# Substitutions in an antibody Fv directed at a CRM domain

The surface that the binder covers on its target, a CRM domain-containing protein, consists mainly of two loops. The longer carries a lysine, a leucine and several small or polar residues, the shorter runs through a glutamate to a proline, and a helix borders the site. The binder is an antibody Fv with a heavy chain (HC) and a light chain (LC). All structures here are computed, and every effect on binding is a model's judgement of the interface, not a measurement.

Target sequence: MLTSKQRAKLKSIASTADTIGQIGKLGLNDTTYEQVSQALAARELVKYRVLETCPLSPREAAELLAEKTGAQVVQVIGSRIVLYRPNPEKPVIQL

Starting design: VH: QVQLVQSGAEVKKPGASVKVSCKASGYTFTASGINWMRQAPGQGLEWMGWINSNTGKTTYADKFQGRVTFTLDTSISTAYMELSRLRSDDTAVYYCARMGYDLSTGELESIWGQGTLVTVSS VL: DVVMTQSPLSLPVTLGQPASISCRSSQSLNPLNLNPGLHWYLQKPGQSPQLLIYEISNRASGVPDRFSGSGSGTDFTLKISRVEAEDVGVYYCMQDDGERDTFGQGTKLEIK

Computed backbone of the complex, before any changes:
């Protein structure tokens, strides 16, 4: 569970993070959930661009990915979404 | 089963317009978009553009920008492609296609209509 | 705009022998994009194109295991381990960059 302070710190980290990939016109499926889960395991915080061709809105994509991967939505700004899932075995981000 | 059934062949004069219909069945129409392609006789496949079946947002290939319009009638699960100011080199088979995942297998499908021959003769 | 270049454009093959088709993209495929957009189609004579390989290396439903796809970055390959008569047609690679699709020129496979 993220505190207000922890969420603010994650948003600060997210502001300088690179977008690692995009979500296009095929949207999301089980393969994409696994791919995002693997990215979260490696990075703990991931940023994707949701293209206008995607059948899901950025908010819908963020919420669905968070549900399917066990992540939390850190922010949704414009076409960009940021998810966070801690990896206690290989921590990357210090909160 | 997913099917796309296109309207029949058309013969047009230069300067006219053509509107090809593409009726979809066997999947949730708004869950994936429709691509439009064409293939001139003896030539390769050429992507014309795409329409988001949920939002109606279109992306057109640069070559066709300003001459092509994609529309939808979601009440009958049908997509339309209209090409205006036809020229003889627009003679081609026009295809619609849906690319999306099969919910039961998770496999990607790409289902094409049967094609619509449009002949533009002077 | 993405340009997809196939090689060879004409591929005569002896029945039962292997075949290989190359596809090069002017734009590198980002491996972290969701739904990596590199696919192969077969258009048999007189038919609509049909999906053969999707997302670089996955066989579409009903496609025999003698077909395989591989590659990364800008270079992709379709292989047929043993060509059969039913494999005759034109093979296309296609890149979907998330907004636009781009087909290669096609490779016509014929039995010689």

Numbering is sequential along each chain and follows no antibody scheme. Binder residues are marked HC or LC, and unmarked residues belong to the target. Each candidate is made from, and compared with, the best design so far, called the template.

## The rim of the site and the light-chain loops

The first candidate combines HC Ala31Ser in CDR-H1 with LC Asn58Lys in CDR-L2. The alanine only grazes target Pro55, and the asparagine has no lasting contact. The pair is predicted to be advantageous and becomes the template. The serine remains marginal, whereas the lysine forms a hydrogen bond to Thr31 on the target helix. Its longer reach may explain the gain, although the two substitutions are not tested separately.

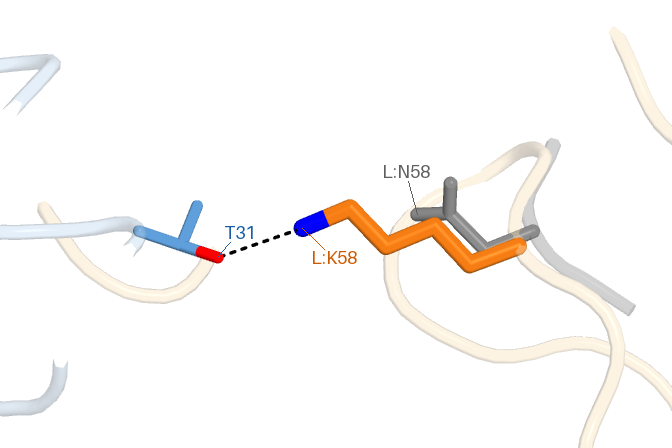
LC Asn58Lys beside target Thr31, with the old side chain in gray, the new one in orange and the target in blue. Here and below, any dashes link polar atoms that lie close in one sampled model; the description keeps to bonds found in a majority of the models.

The next candidate pairs HC Leu108Ile in CDR-H3 with LC Asp97Gly in CDR-L3. The leucine rests against Leu26, and the aspartate's backbone hydrogen-bonds to Gln22. Together they are predicted to be severely damaging. Isoleucine still meets Leu26, but glycine only brushes Gln22 and Leu51. Despite new contacts elsewhere, CDR-L1 loses hydrogen bonds to Ile20, Gln22 and Gln35. A flexible glycine may loosen the light-chain loops, though the branched isoleucine could also contribute.

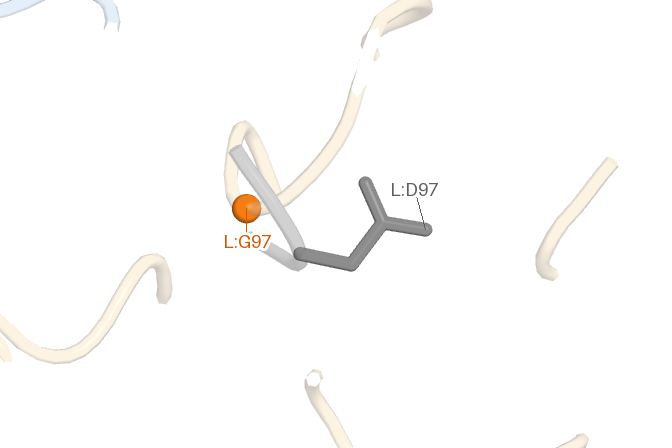
LC Asp97Gly, with no target residue near enough to be drawn.

LC Leu32Trp and LC Gly98Ser alter CDR-L1 and CDR-L3 together. The leucine lies against Ile20 and bonds through its backbone to Gln35, while the glycine backbone bonds to Thr53. This combination is predicted to be highly damaging. The model cannot place the binder reliably, so no new contacts can be assigned. Either larger side chain could plausibly crowd a loop whose backbone approaches the target closely.

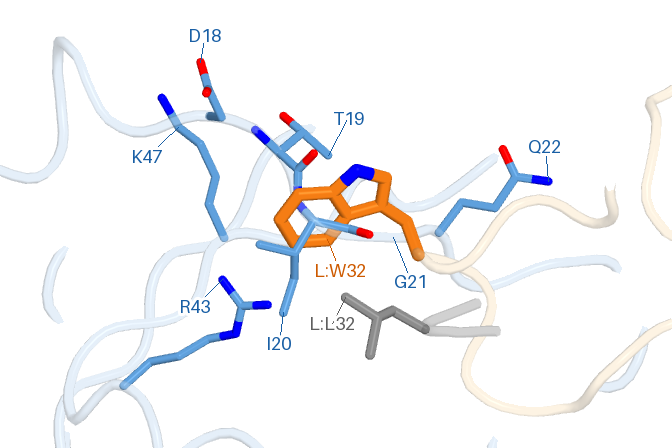
LC Leu32Trp, overlaid on the template's pose, with target Asp18, Thr19, Ile20, Gly21, Gln22, Arg43 and Lys47.

## Around the target loop from Lys25 to Asn29

HC Asn35Gly removes a CDR-H1 side chain that hydrogen-bonds to Lys25. The substitution is predicted to be advantageous and is carried forward. Glycine makes no persistent contact, but in CDR-H2, HC Asn52 now bonds to the backbone of Glu52 and Cys54, and HC Asn54 to that of Pro55. The vacated space may let the heavy chain settle against the shorter target loop, repaying the lost bond.

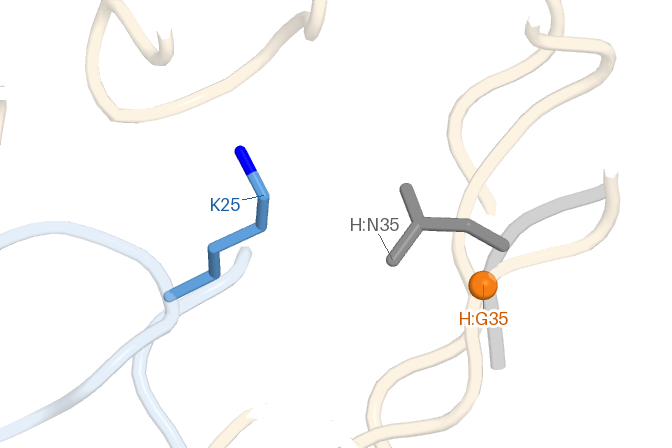
HC Asn35Gly beside target Lys25.

Another candidate joins HC Ser31Trp to HC Tyr101Leu. The serine sits at the fringe of Pro55, while the tyrosine, in CDR-H3, lies across Leu26, Leu28 and Asn29. The pair is predicted to be strongly damaging, and no dependable model of the complex emerges. Loss of the broad aromatic surface is a reasonable suspect, but its effect cannot be separated from that of the bulky tryptophan.

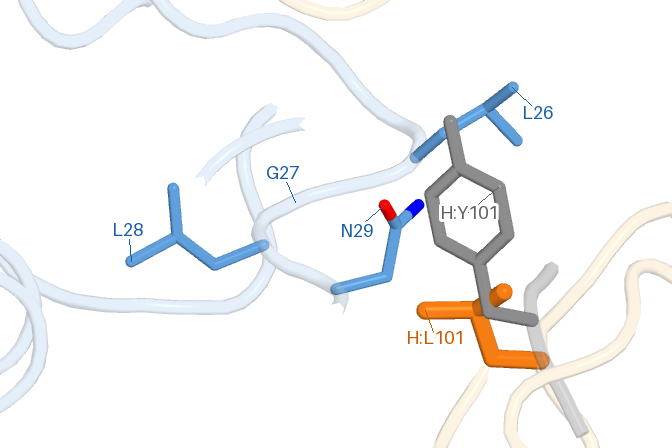
HC Tyr101Leu with target Leu26, Gly27, Leu28 and Asn29.

LC Glu55Asp shortens an acidic CDR-L2 side chain that scarcely reaches Thr31. Predicted to be advantageous, it enters the template. The aspartate itself only skims Asn29 and Thr31. Elsewhere, HC Trp50 gains a hydrogen bond to the Thr53 backbone, HC Asn54 packs against Pro55, and HC Tyr101 forms a main-chain bond with Leu26. In exchange, HC Met99 leaves Leu26, and CDR-L1 gives up bonds to the backbone of Ile20 and Gln22. The benefit therefore seems indirect, perhaps a small shift in how the Fv sits.

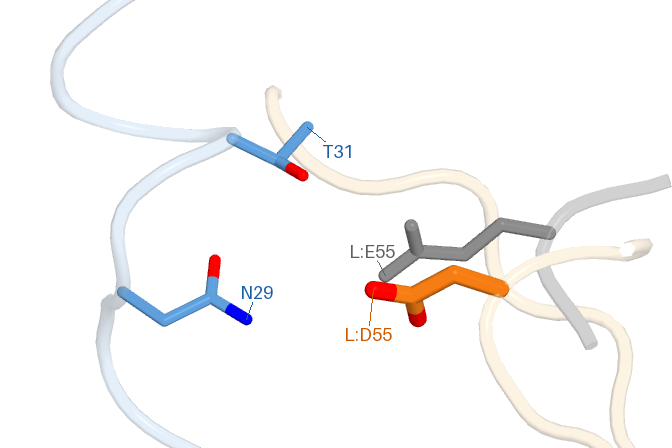
LC Glu55Asp with target Asn29 and Thr31.

HC Tyr101Arg replaces a residue that now spans Leu26 to Asn29 and makes that main-chain bond. On its own, the substitution is predicted to be severely damaging. Arginine still touches Leu26, Leu28 and Asn29, but loses Gly27 and the bond. HC Gly106 also releases Asn29, and LC Asn35 releases Thr31 and Thr32. A flexible, charged chain probably cannot support this region as a flat ring does.

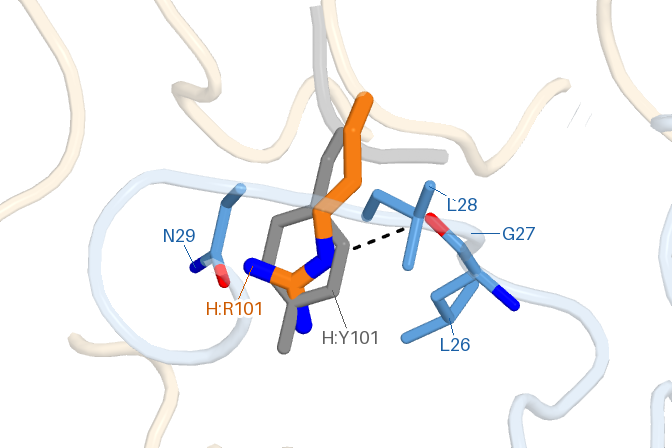
HC Tyr101Arg with target Leu26, Gly27, Leu28 and Asn29.

HC Tyr101Phe removes only the hydroxyl from the same tyrosine, and is accompanied by LC Asp97Asn, at a residue now in faint contact with Gln22. The candidate is predicted to be damaging. The asparagine's backbone bonds to Gln22, but phenylalanine retains only the packing against Leu26 and Asn29, and HC Gly106 again loses its bond. The hydroxyl may help to position the ring, although the light-chain substitution could share the blame.

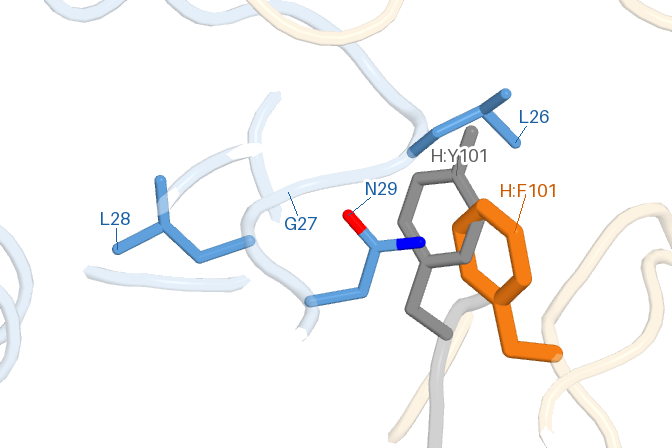
HC Tyr101Phe with target Leu26, Gly27, Leu28 and Asn29.

## Where Lys25 meets the loop from Leu51 to Pro55

HC Gly33Leu adds a side chain at a CDR-H1 position that lightly touches Pro55. It is predicted to be damaging. The leucine packs against Lys25, but HC Trp50 loses its hold on Thr53 and HC Asn54 its packing against Pro55. The added bulk appears to push CDR-H2 away from the shorter loop, so the new contact costs more than it provides.

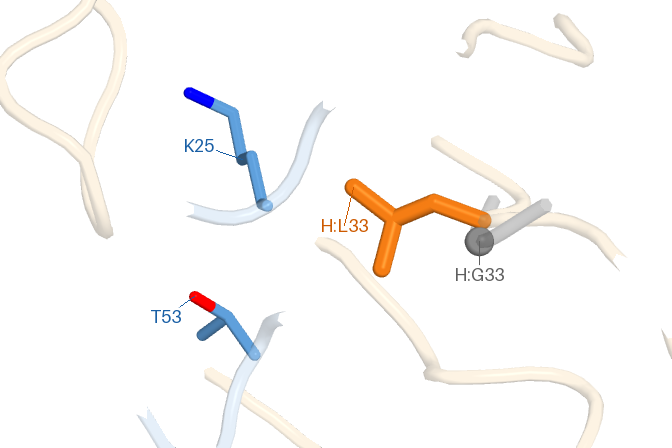
HC Gly33Leu with target Lys25 and Thr53.

HC Ser31Phe enlarges the serine at the edge of Pro55. The change is predicted to be tolerated, with no clear gain, and the template stands. Phenylalanine makes equally little contact, suggesting that this position has room for a ring but little for it to engage.

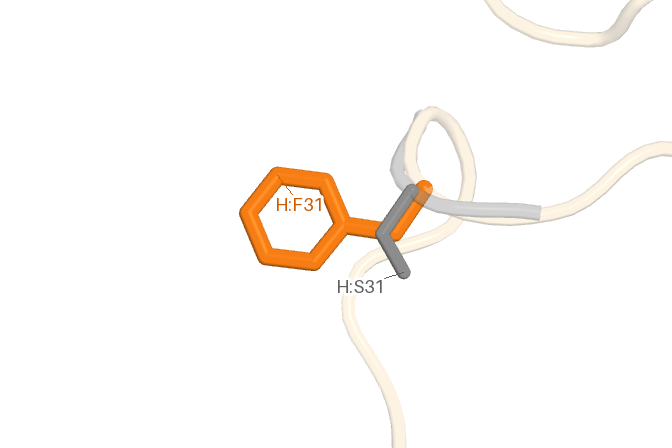
HC Ser31Phe, with no target residue near enough to be drawn.

In CDR-L3, LC Glu99Ile exchanges a glutamate lying against Thr53 for a hydrophobic residue. This is predicted to be tolerated and is not adopted. Isoleucine keeps the contact and also reaches Leu51, so neither the charge nor the extra packing seems decisive.

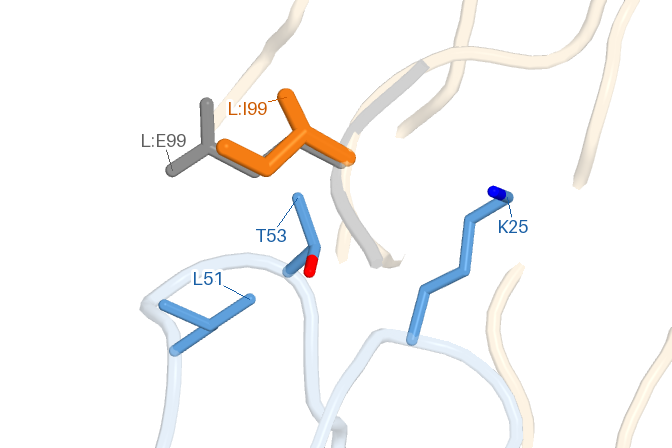
LC Glu99Ile with target Lys25, Leu51 and Thr53.

LC Asp101Glu adds a methylene group to a side chain that forms a salt bridge with Lys25. The substitution is predicted to be highly damaging. The bridge survives, but the HC Trp50 bond to Thr53, the HC Asn54 packing against Pro55 and the HC Tyr101 bond to Leu26 disappear, while earlier contacts of HC Met99 and CDR-L1 return. Accommodating the longer acid probably displaces the Fv, which would explain why conserving charge is insufficient.

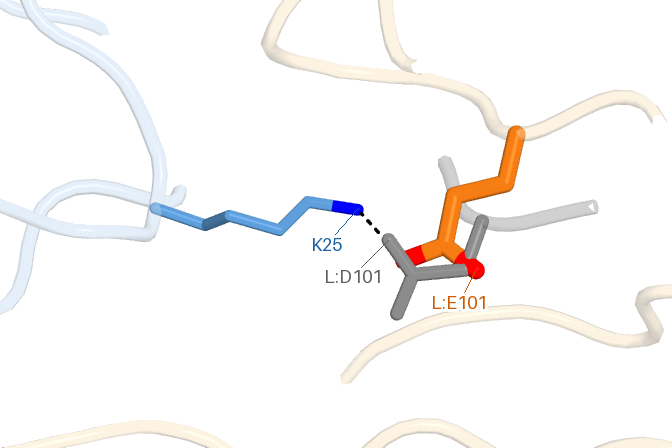
LC Asp101Glu beside target Lys25.

HC Lys57Glu reverses the charge of a CDR-H2 residue that leans on Glu52 and forms a salt bridge with it. The reversal is predicted to be tolerated, and the template keeps its lysine. Two acids now lie close together, so the contacts do not explain the neutral result, although solvent may screen the pair.

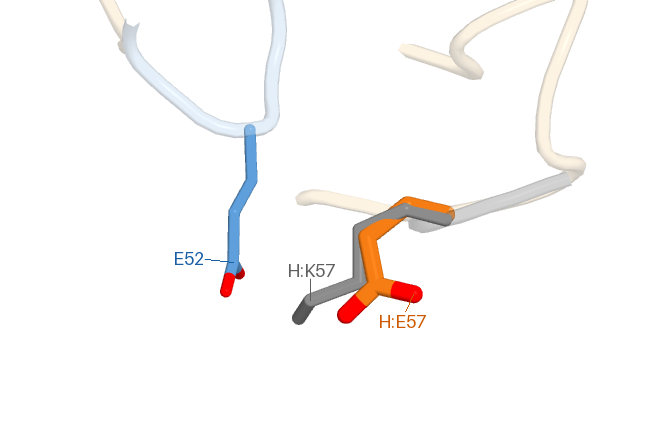
HC Lys57Glu beside target Glu52.

LC Glu99Asp shortens the glutamate that rests on Thr53. It is predicted to be tolerated, leaving the template unchanged. Aspartate keeps the packing and adds a hydrogen bond to Thr53, while LC Leu34 gains contact with Gln22. The new bond may simply replace one made with water.

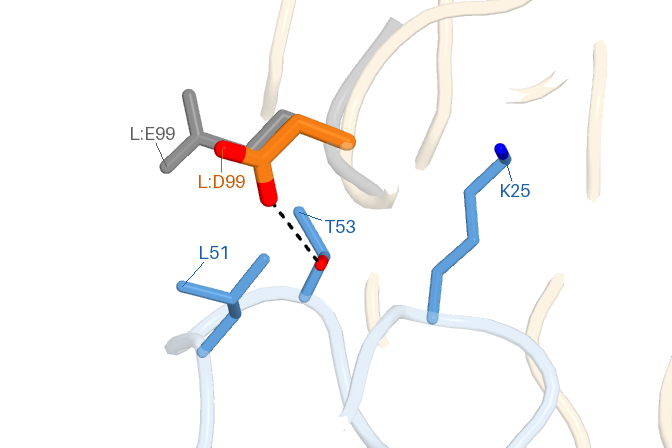
LC Glu99Asp with target Lys25, Leu51 and Thr53.

HC Trp50Tyr changes the aromatic residue that lies against Lys25 and Thr53 and bonds to the Thr53 backbone. This candidate is predicted to be damaging. Tyrosine reproduces those contacts, and HC Met99 and LC Asp96 gain packing against Leu26 and Lys25, respectively. However, HC Asn54 no longer packs against Pro55, and HC Tyr101 loses Gly27 and its bond to Leu26. The larger indole may maintain a spacing that suits both target loops.

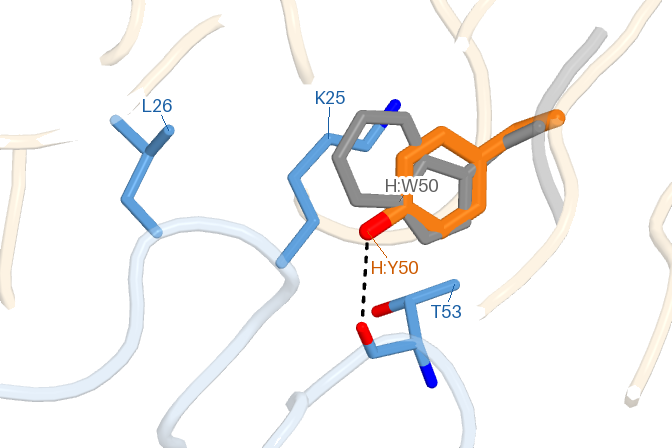
HC Trp50Tyr with target Lys25, Leu26 and Thr53.

## The interface as a whole

The best design of the series carries HC Ala31Ser, HC Asn35Gly, LC Glu55Asp and LC Asn58Lys. Its predicted binding ranks far above that of the starting design, and its interface is modelled with confidence.

Final design: VH: QVQLVQSGAEVKKPGASVKVSCKASGYTFTSSGIGWMRQAPGQGLEWMGWINSNTGKTTYADKFQGRVTFTLDTSISTAYMELSRLRSDDTAVYYCARMGYDLSTGELESIWGQGTLVTVSS VL: DVVMTQSPLSLPVTLGQPASISCRSSQSLNPLNLNPGLHWYLQKPGQSPQLLIYDISKRASGVPDRFSGSGSGTDFTLKISRVEAEDVGVYYCMQDDGERDTFGQGTKLEIK

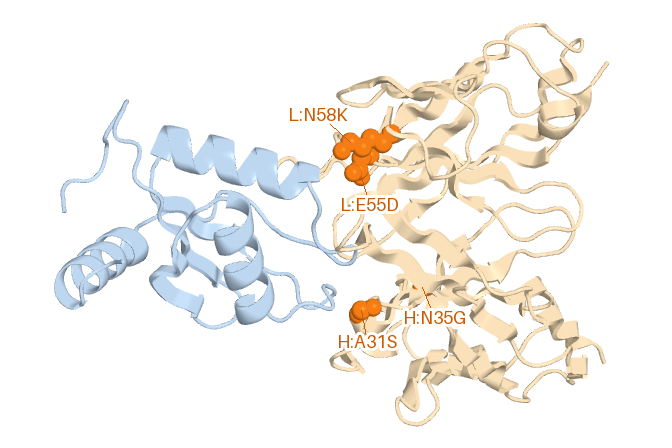
The final complex, with the target in pale blue, the binder in pale orange and the side chains that differ from the start as orange spheres.

The predictions favor a binder that holds both target loops at once. Lys25 is met by the acids LC Asp96 and LC Asp101 and by the indole of HC Trp50, while HC Tyr101 and HC Leu108 cover Leu26. The amides of HC Asn52 and HC Asn54 engage the backbone of the shorter loop. On the other side, LC Leu32 and LC Leu34 provide hydrophobic packing and main-chain bonds to Gln22, and LC Asn35 and LC Lys58 supply hydrogen bonds to the helix.

Among the residues compared, the predictions prefer glycine at HC 33 and HC 35, aspartate over glutamate at LC 55 and LC 101, tryptophan at HC 50 and tyrosine at HC 101. HC 31, HC 57 and LC 99 allow some variation. The substitutions at LC 32, LC 97, LC 98 and HC 108 warrant caution, although they appear only in pairs. Above all, the predictions argue against changes that preserve or add a local contact while disturbing the heavy chain's fit against the two loops.